Q: The target is a phage tail protein from Leptospiraceae, possibly a single domain of it.

Target: MPDKIFDLDQLTVNFIVDGAPIDGSAGLVIDGDFLKIAKETAEETKTRKGTKGESYTVLSVEDNIRNVEISYLPGSSMIPVLQAIRQNKKSFGLAITNNSSPKYKFFAPSCTIADEPETVVNGKDGFKDYMFKIRCSDSDQIWSE

Starting binder: SDYYYEYDFIVRKVRFNKEGMLELIRAIKKLKKEGYEVYEITFKNNGELRVIFRRLQLRRRHN

The two are predicted to dock like this:
Amino acid sequence: MPDKIFDLDQLTVNFIVDGAPIDGSAGLVIDGDFLKIAKETAEETKTRKGTKGESYTVLSVEDNIRNVEISYLPGSSMIPVLQAIRQNKKSFGLAITNNSSPKYKFFAPSCTIADEPETVVNGKDGFKDYMFKIRCSDSDQIWSE
Amino acid sequence: SDYYYEYDFIVRKVRFNKEGMLELIRAIKKLKKEGYEVYEITFKNNGELRVIFRRLQLRRRHN
Repeated sequence: MPDKIFDLDQLTVNFIVDGAPIDGSAGLVIDGDFLKIAKETAEETKTRKGTKGESYTVLSVEDNIRNVEISYLPGSSMIPVLQAIRQNKKSFGLAITNNSSPKYKFFAPSCTIADEPETVVNGKDGFKDYMFKIRCSDSDQIWSE
Repeated sequence: SDYYYEYDFIVRKVRFNKEGMLELIRAIKKLKKEGYEVYEITFKNNGELRVIFRRLQLRRRHN
């Protein structure tokens, strides 16, 4: 069982705001799960009958929406940046990749921060990690050796 | 008898290093042949990736 702490230099997170990349890697990690990328869970299913009376359920496709949860240490300069983006309802691009091979690449050109308070986790005397929820349209992820 | 769909889930954990990422790529290819897709990726502070795969599975309701 490895005891190593995750090395943030292995991961690059860029917020692309007004065409300019902002390095979002600093202050990412303290405890627990710091970055989660998941397909949006709501999928439409439809039931159709075949010509001989059999019933089928068909999954509605076109699910390129992914939700990203990203956490920052208290005092990270990214917290006021992301809070301002949320308050101004700005759209931005998001790119996430590891800095070695094999590669994982995530990219979404049109993301918004949920218009709800960021979740505070691992509270300690009022100083807690900030988790932001980001909804990413037209997202793509690529795994390559 | 009725039929309905529900999701099956498989969880894999790998190290965020060369060997673990190769293992994950192989798992993605294998599970894709079984109808699974990557649903969720979680990066953990202990250097682990947790990846959840999902598949729609046709189920038969017992009446």

A: Every structure and every effect on binding here is a computational prediction, not a measurement.

Q: The first variant makes T42V and N45A. Binder Thr42 touches target Asp33, while Asn45 hydrogen-bonds to the target backbone at Phe6, Ile30 and Gly32. Does the binder bind more or less avidly?

A: More avidly, the prediction suggests, so this becomes the baseline. Val42 also reaches target Lys36, which gains a salt bridge to binder Glu40. Ala45 keeps the backbone bonds to target Phe6 and Gly32, so the asparagine side chain seems dispensable. Either edit could explain the gain.

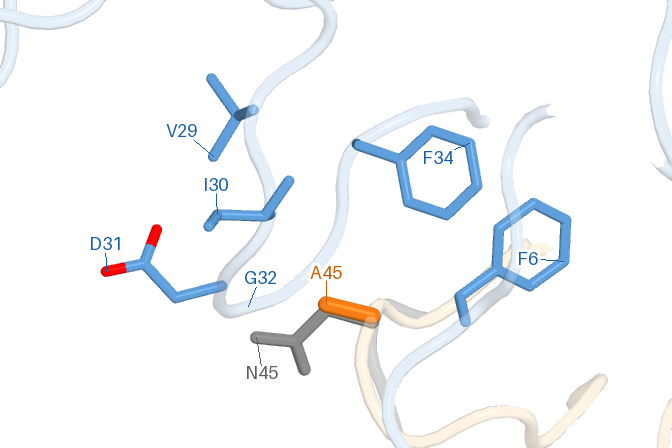
N45A near target Phe6, Ile30 and Gly32, with the old side chain gray, the new one orange and target residues blue. Only one of the repeated predictions is pictured each time, with dashes for its possible hydrogen bonds; the text goes by what most predictions agree on, which may be fewer bonds.

Q: Binder Leu22 touches target Pro102 and Glu145, Leu24 meets target Trp143, and Tyr39 pairs its backbone with target Lys39. Do L22Y, L24Y and Y39D reduce binding?

A: Yes, predicted binding drops sharply, and no reliable complex emerges. The tyrosines may crowd the binder's helix, or aspartate may weaken its pairing strand.

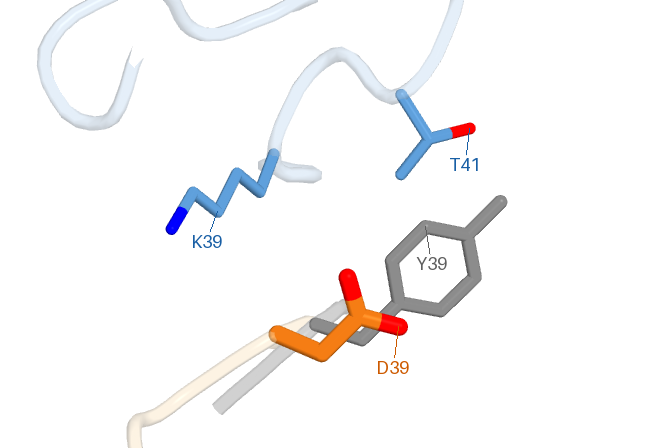
Y39D near target Lys39 and Thr41.

Q: Binder Val42 touches target Asp33 and Lys36, Ala45 bonds to target Phe6 and Gly32, and Arg50 grazes target Asp33. How would you describe the impact of V42W, A45V and R50K?

A: Negative, the model predicts. Trp42 reaches no new partners, Lys50 has no stable contact, and Val45 loses both backbone bonds. Valine's branching may distort that binder loop, though the edits aren't separated.

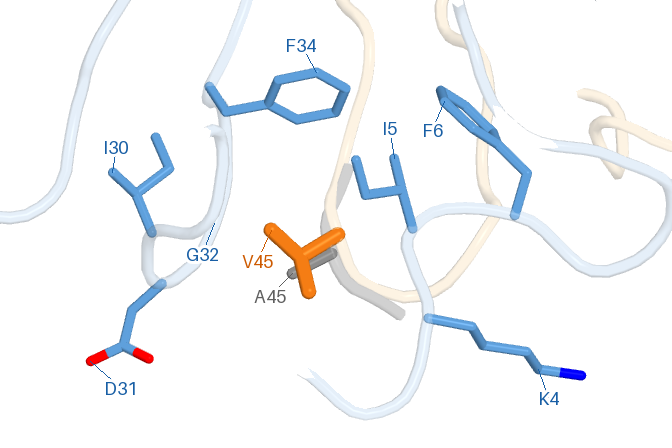
A45V near target Phe6, Ile30, Gly32 and Phe34.

Q: Binder Glu34 has no lasting target contact, and Tyr39 lies against target Lys39. Is binding impaired by E34K and Y39V?

A: Yes, severely, in the prediction. Val39 keeps the backbone bond and still touches the lysine, Lys34 finds no partner, and binder Tyr5 leaves target Thr57. The aromatic ring may matter, but these contacts don't explain so large a loss.

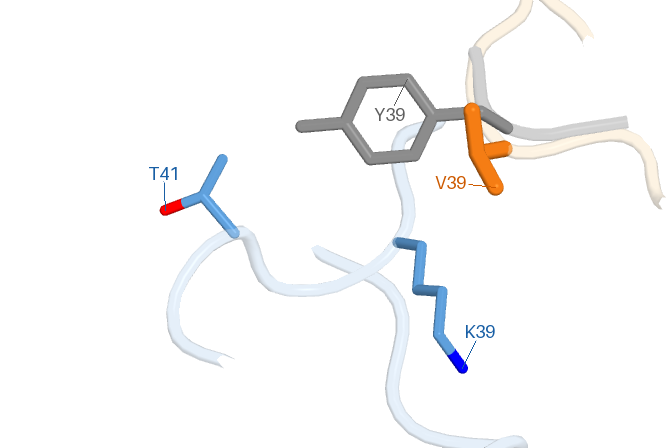
Y39V near target Lys39 and Thr41.

Q: Binder Phe16 rests on target Phe6, Gln10 and Asn98, and Ile28 on target Trp143. Describe the change in predicted affinity from F16E and I28V.

A: It falls steeply, with no trustworthy placement of the binder. Glutamate probably puts a charge where a ring was sheltered, and valine may cover the tryptophan less well.

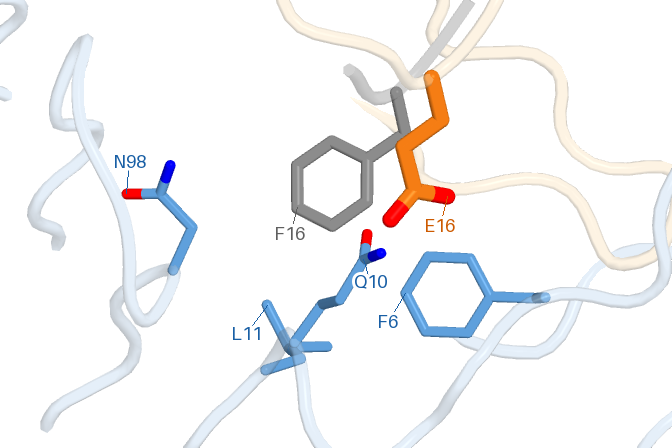
F16E, laid onto the earlier design's pose, near target Phe6, Gln10 and Asn98.

Q: Binder Glu37 forms a salt bridge with target Lys39, and binder Lys44 with target Asp33. Would E37R and K44F tighten or loosen the grip?

A: Loosen it greatly, by prediction, leaving the docking uncertain. The likely cause is that both charge pairs are removed, with arginine facing a like charge.

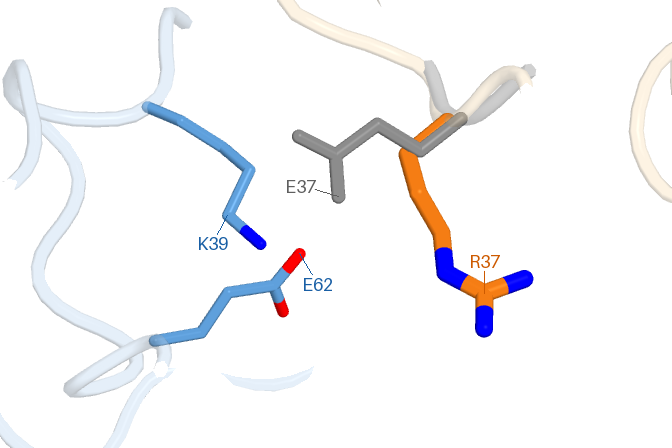
E37R, laid onto the earlier design's pose, near target Lys39 and Glu62.

Q: Binder Arg15 brushes target Asp3 and Lys4, Ile41 touches target Tyr104 and Trp143 while bonding to target Ile37, and Ile52 has no steady contact. After R15M, I41V and I52T, is binding more or less avid?

A: More avid, as modelled, and all three join the baseline. Val41 gives up Tyr104 but keeps the rest, while Met15 and Thr52 have no steady target partners. Binder Leu49 now reaches target Trp143, and Lys18 meets target Pro102. The smaller valine may let the binder settle closer, though no edit can be credited alone.

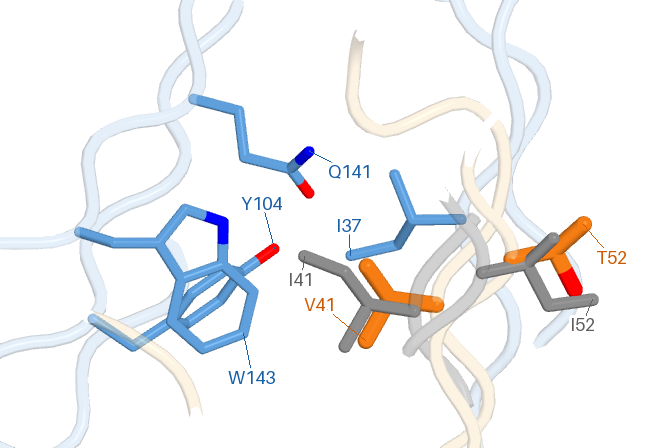
I41V and I52T, with target Ile37, Tyr104 and Trp143.

Q: Binder Met21 nestles against target Pro102, Tyr104 and Trp143, and Leu24 shares that tryptophan. Do M21Y and L24K reduce binding?

A: Yes, heavily, and the predicted complex becomes unreliable. A rigid ring and a charge probably suit this nonpolar patch poorly.

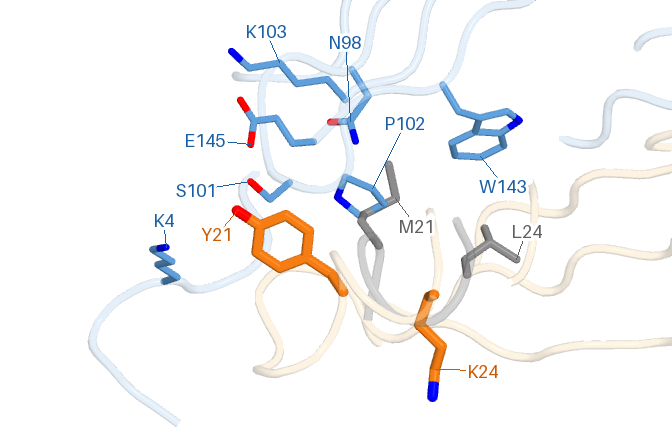
M21Y and L24K near target Pro102 and Trp143.

Q: Binder Glu40 pairs with target Lys36. Phe43 sits among target Leu11, Phe34, Leu35 and Tyr104, and Ala45 touches target Ile30 and Asp31. What is the impact of E40D, F43E and A45I?

A: Strongly negative, the model suggests, and it finds no dependable arrangement. Burying glutamate in a hydrophobic pocket is the chief suspect, though the shorter aspartate and branched isoleucine may contribute.

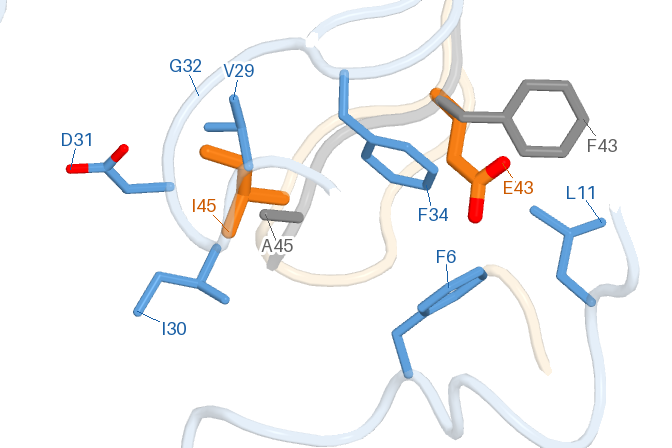
F43E and A45I, laid onto the earlier design's pose, near target Leu11, Ile30 and Phe34.

Q: Binder Tyr39 leans on target Lys39, and Ala45 on target Ile30 and Asp31. Is binding impaired by Y39F and A45G?

A: No, predicted binding is preserved, and the baseline stays. Phe39 keeps tyrosine's contacts, and Gly45 retains only the backbone bond to target Gly32. Neither the hydroxyl nor the methyl seems essential.

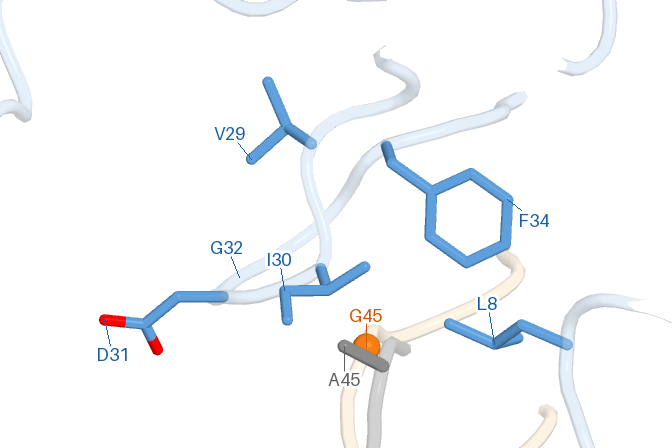
A45G near target Ile30, Asp31 and Gly32.

Q: Binder Leu24 and Leu49 both touch target Trp143, and Arg54 hydrogen-bonds to target Thr41. How does predicted affinity change with L24I, L49F and R54E?

A: It falls. Ile24 and Phe49 still meet the tryptophan, and Glu54 forms a salt bridge with target Lys39, but binder Glu37 stops nestling against that lysine. The glutamates may compete, or the new shapes may fit Trp143 less well.

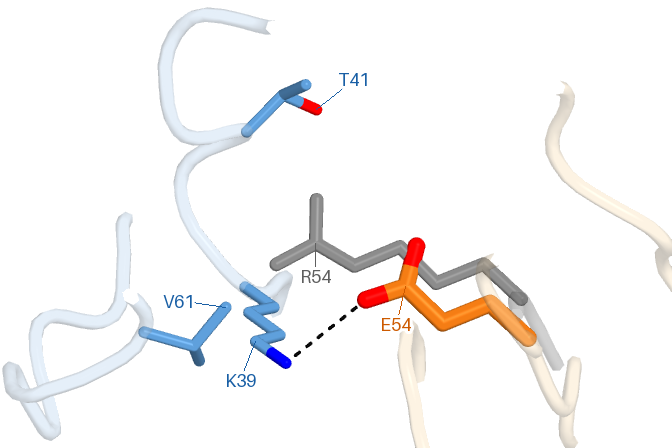
R54E near target Lys39 and Thr41.

Q: Binder Tyr5 lies along target Thr57, Val58 and Leu59, Val38 skims target Lys39, Gln141 and Trp143, and Phe43 fills its pocket. Would Y5F, V38T and F43I tighten or loosen the grip?

A: Loosen it considerably, the model says. Ile43 keeps its backbone bonds to target Phe34 and Leu35 but loses Tyr104. Phe5 shifts to target Thr45 and Val58, and Thr38 remains marginal. Hydrophobicity alone may not replace a ring's reach in the pocket.

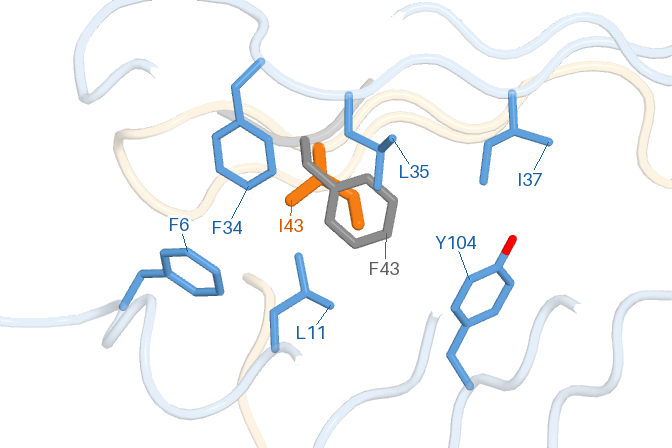
F43I near target Leu11, Phe34, Leu35 and Tyr104.

Q: Binder Ala45 adjoins target Ile30 and Asp31, Asn46 grazes target Ile5, and Leu56 touches target Leu59. After A45E, N46Q and L56F, is binding more or less avid?

A: Apparently neither; predicted binding looks unchanged, so the baseline stands. Glu45 keeps the backbone bond to target Gly32 despite nearing the like charge of Asp33. Gln46 makes only glancing contacts, and Phe56 still meets Leu59. This loop seems to tolerate a longer side chain.

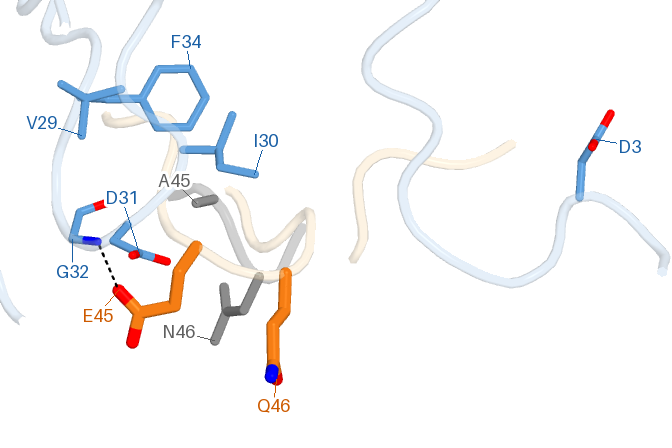
A45E and N46Q near target Ile30, Asp31 and Gly32.

Q: Binder Ile25 covers target Trp143, Ser144 and Glu145, while Glu40 contacts target Lys36 and Ala38. Do I25T and E40G reduce binding?

A: Yes, drastically, with no convincing complex predicted. Threonine offers less nonpolar surface, while glycine removes a salt bridge and may destabilize the strand.

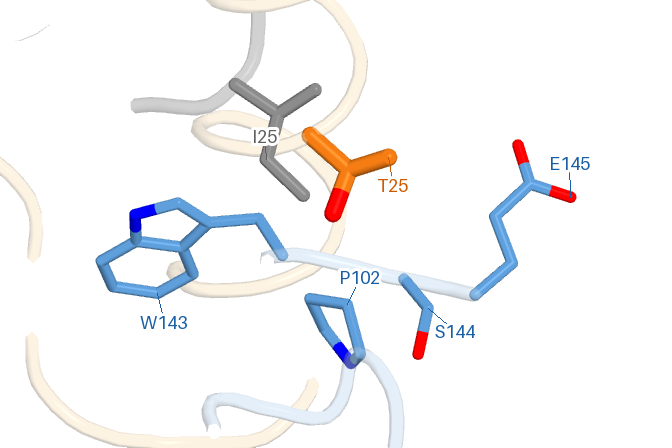
I25T near target Trp143, Ser144 and Glu145.

Q: Binder Tyr5 and Leu56 share target Leu59, and Phe43 reaches across to target Tyr104. How would you describe the impact of Y5F, F43T and L56M?

A: Very negative, as computed; the binder's position becomes uncertain. Small, polar threonine probably underfills the pocket, although the other edits could contribute.

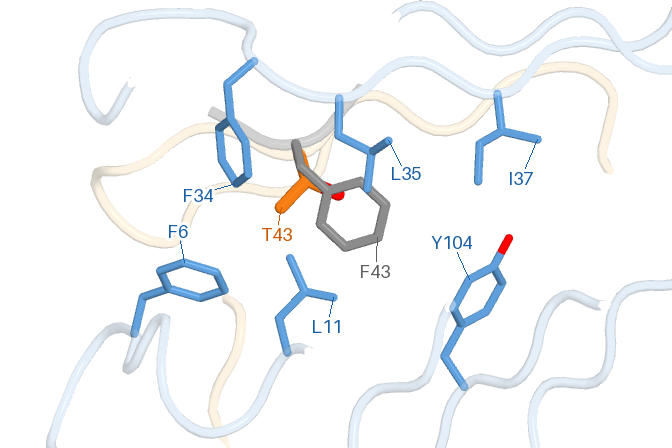
F43T near target Leu11, Phe34, Leu35 and Tyr104.

Q: Binder Leu24 and Val41 both contact target Trp143. Is binding impaired by L24F and V41I?

A: Yes, the prediction is weaker. Both still touch the tryptophan, and Ile41 regains target Tyr104. Extra bulk may fit this patch less well, consistent with the earlier gain that included I41V.

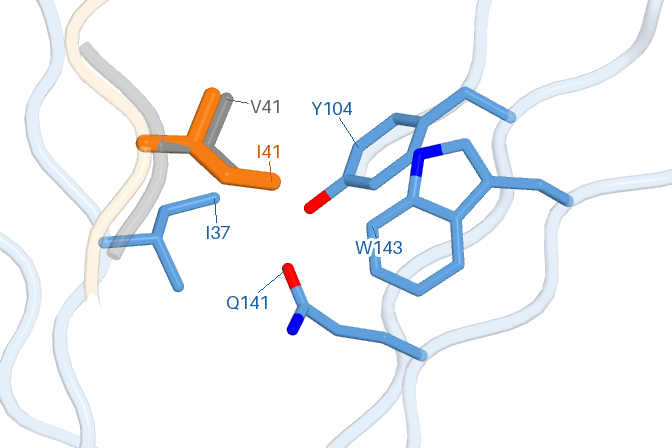
V41I near target Ile37, Tyr104 and Trp143.

Q: Binder Ser1 has no lasting target contact, while Phe43 occupies the pocket by target Phe34. Describe the change in predicted affinity from S1M and F43N.

A: It plunges, and no credible binding mode remains. With position 1 apparently uninvolved, polar asparagine in the pocket is the likelier cause.

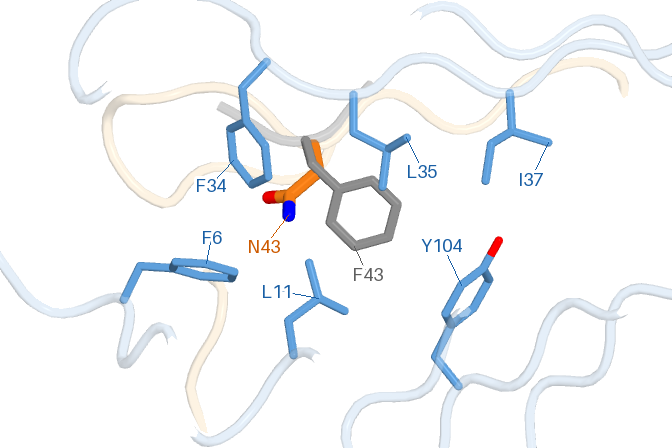
F43N, laid onto the earlier design's pose, near target Leu11, Phe34 and Tyr104.

Q: Binder Tyr39 pairs with target Lys39, Ala45 with target Gly32, and Arg59 has no steady partner. Would Y39F, A45G and R59K tighten or loosen the grip?

A: Neither, the model suggests, so the baseline remains. Phe39 keeps its contacts, Gly45 bonds to target Phe6 and Gly32, and binder Lys59 stays uninvolved. This echoes the earlier Y39F and A45G variant, implying that R59K matters little.

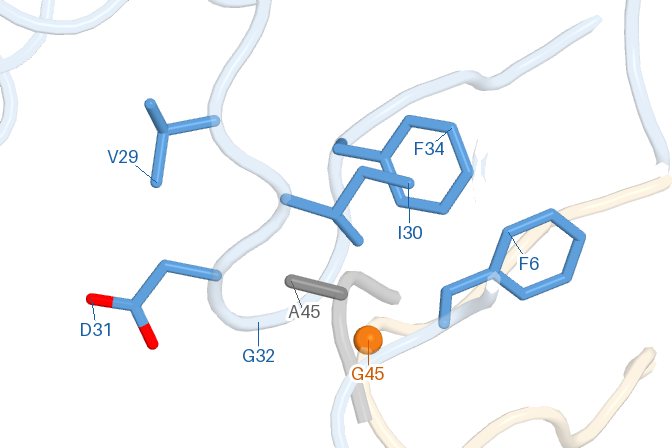
A45G near target Phe6 and Gly32.

Q: Binder Met21 touches target Pro102, Tyr104 and Trp143, Tyr39 meets target Lys39, and Glu40 pairs with target Lys36. After M21H, Y39N and E40D, is binding more or less avid?

A: Far less avid, by prediction, with no reliable docking. Histidine adds polarity to a nonpolar patch, while asparagine and aspartate are poor strand formers; any could be responsible.

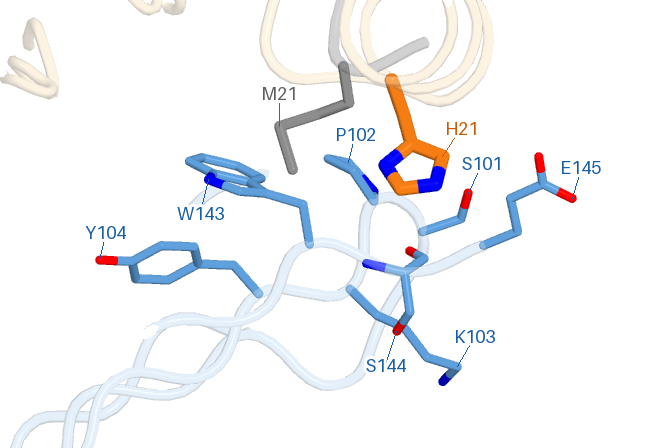
M21H near target Pro102, Tyr104 and Trp143.

Q: Which design is best overall?

A: The baseline carrying R15M, I41V, T42V, N45A and I52T. It is predicted to bind far better than the start, with a confidently modelled interface.

Final binder: SDYYYEYDFIVRKVMFNKEGMLELIRAIKKLKKEGYEVYEVVFKANGELRVTFRRLQLRRRHN

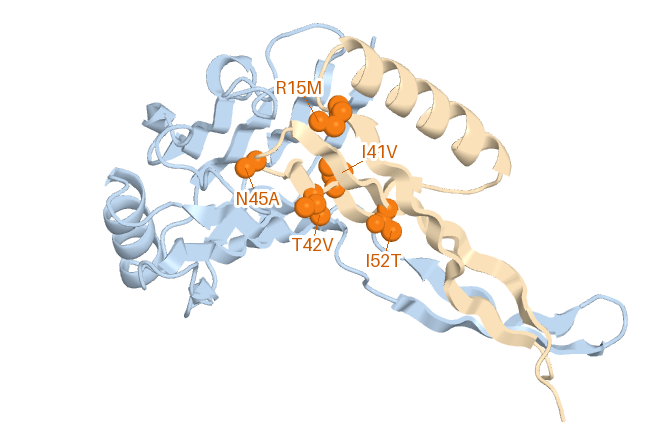
The whole final complex, target pale blue and binder pale orange, with side chains that differ from the start as orange spheres.

Q: What does this target want from a binder?

A: The predictions favor a strand, binder residues 39 to 43, that pairs with the target backbone from Phe34 to Lys39. They favor phenylalanine at binder position 43, in the pocket formed by target Leu11, Phe34, Leu35 and Tyr104, an aromatic ring at 39, and valines at 41 and 42.

Around target Trp143, they favor moderately sized nonpolar side chains: binder Met21, Leu24, Ile25, Ile28 and Leu49. Binder Phe16 covers target Phe6, and Tyr5 lies along target Thr57 to Leu59. Binder Glu37, Glu40 and Lys44 complement target Lys39, Lys36 and Asp33, respectively.

Binder position 45 accepts alanine, glycine or glutamate, while valine and isoleucine there appear only in poorer variants. The predictions also argue against polar residues in the hydrophobic patches, extra bulk beside target Trp143, and broken charge pairs. Because every variant combines edits, these preferences for individual positions remain inferences.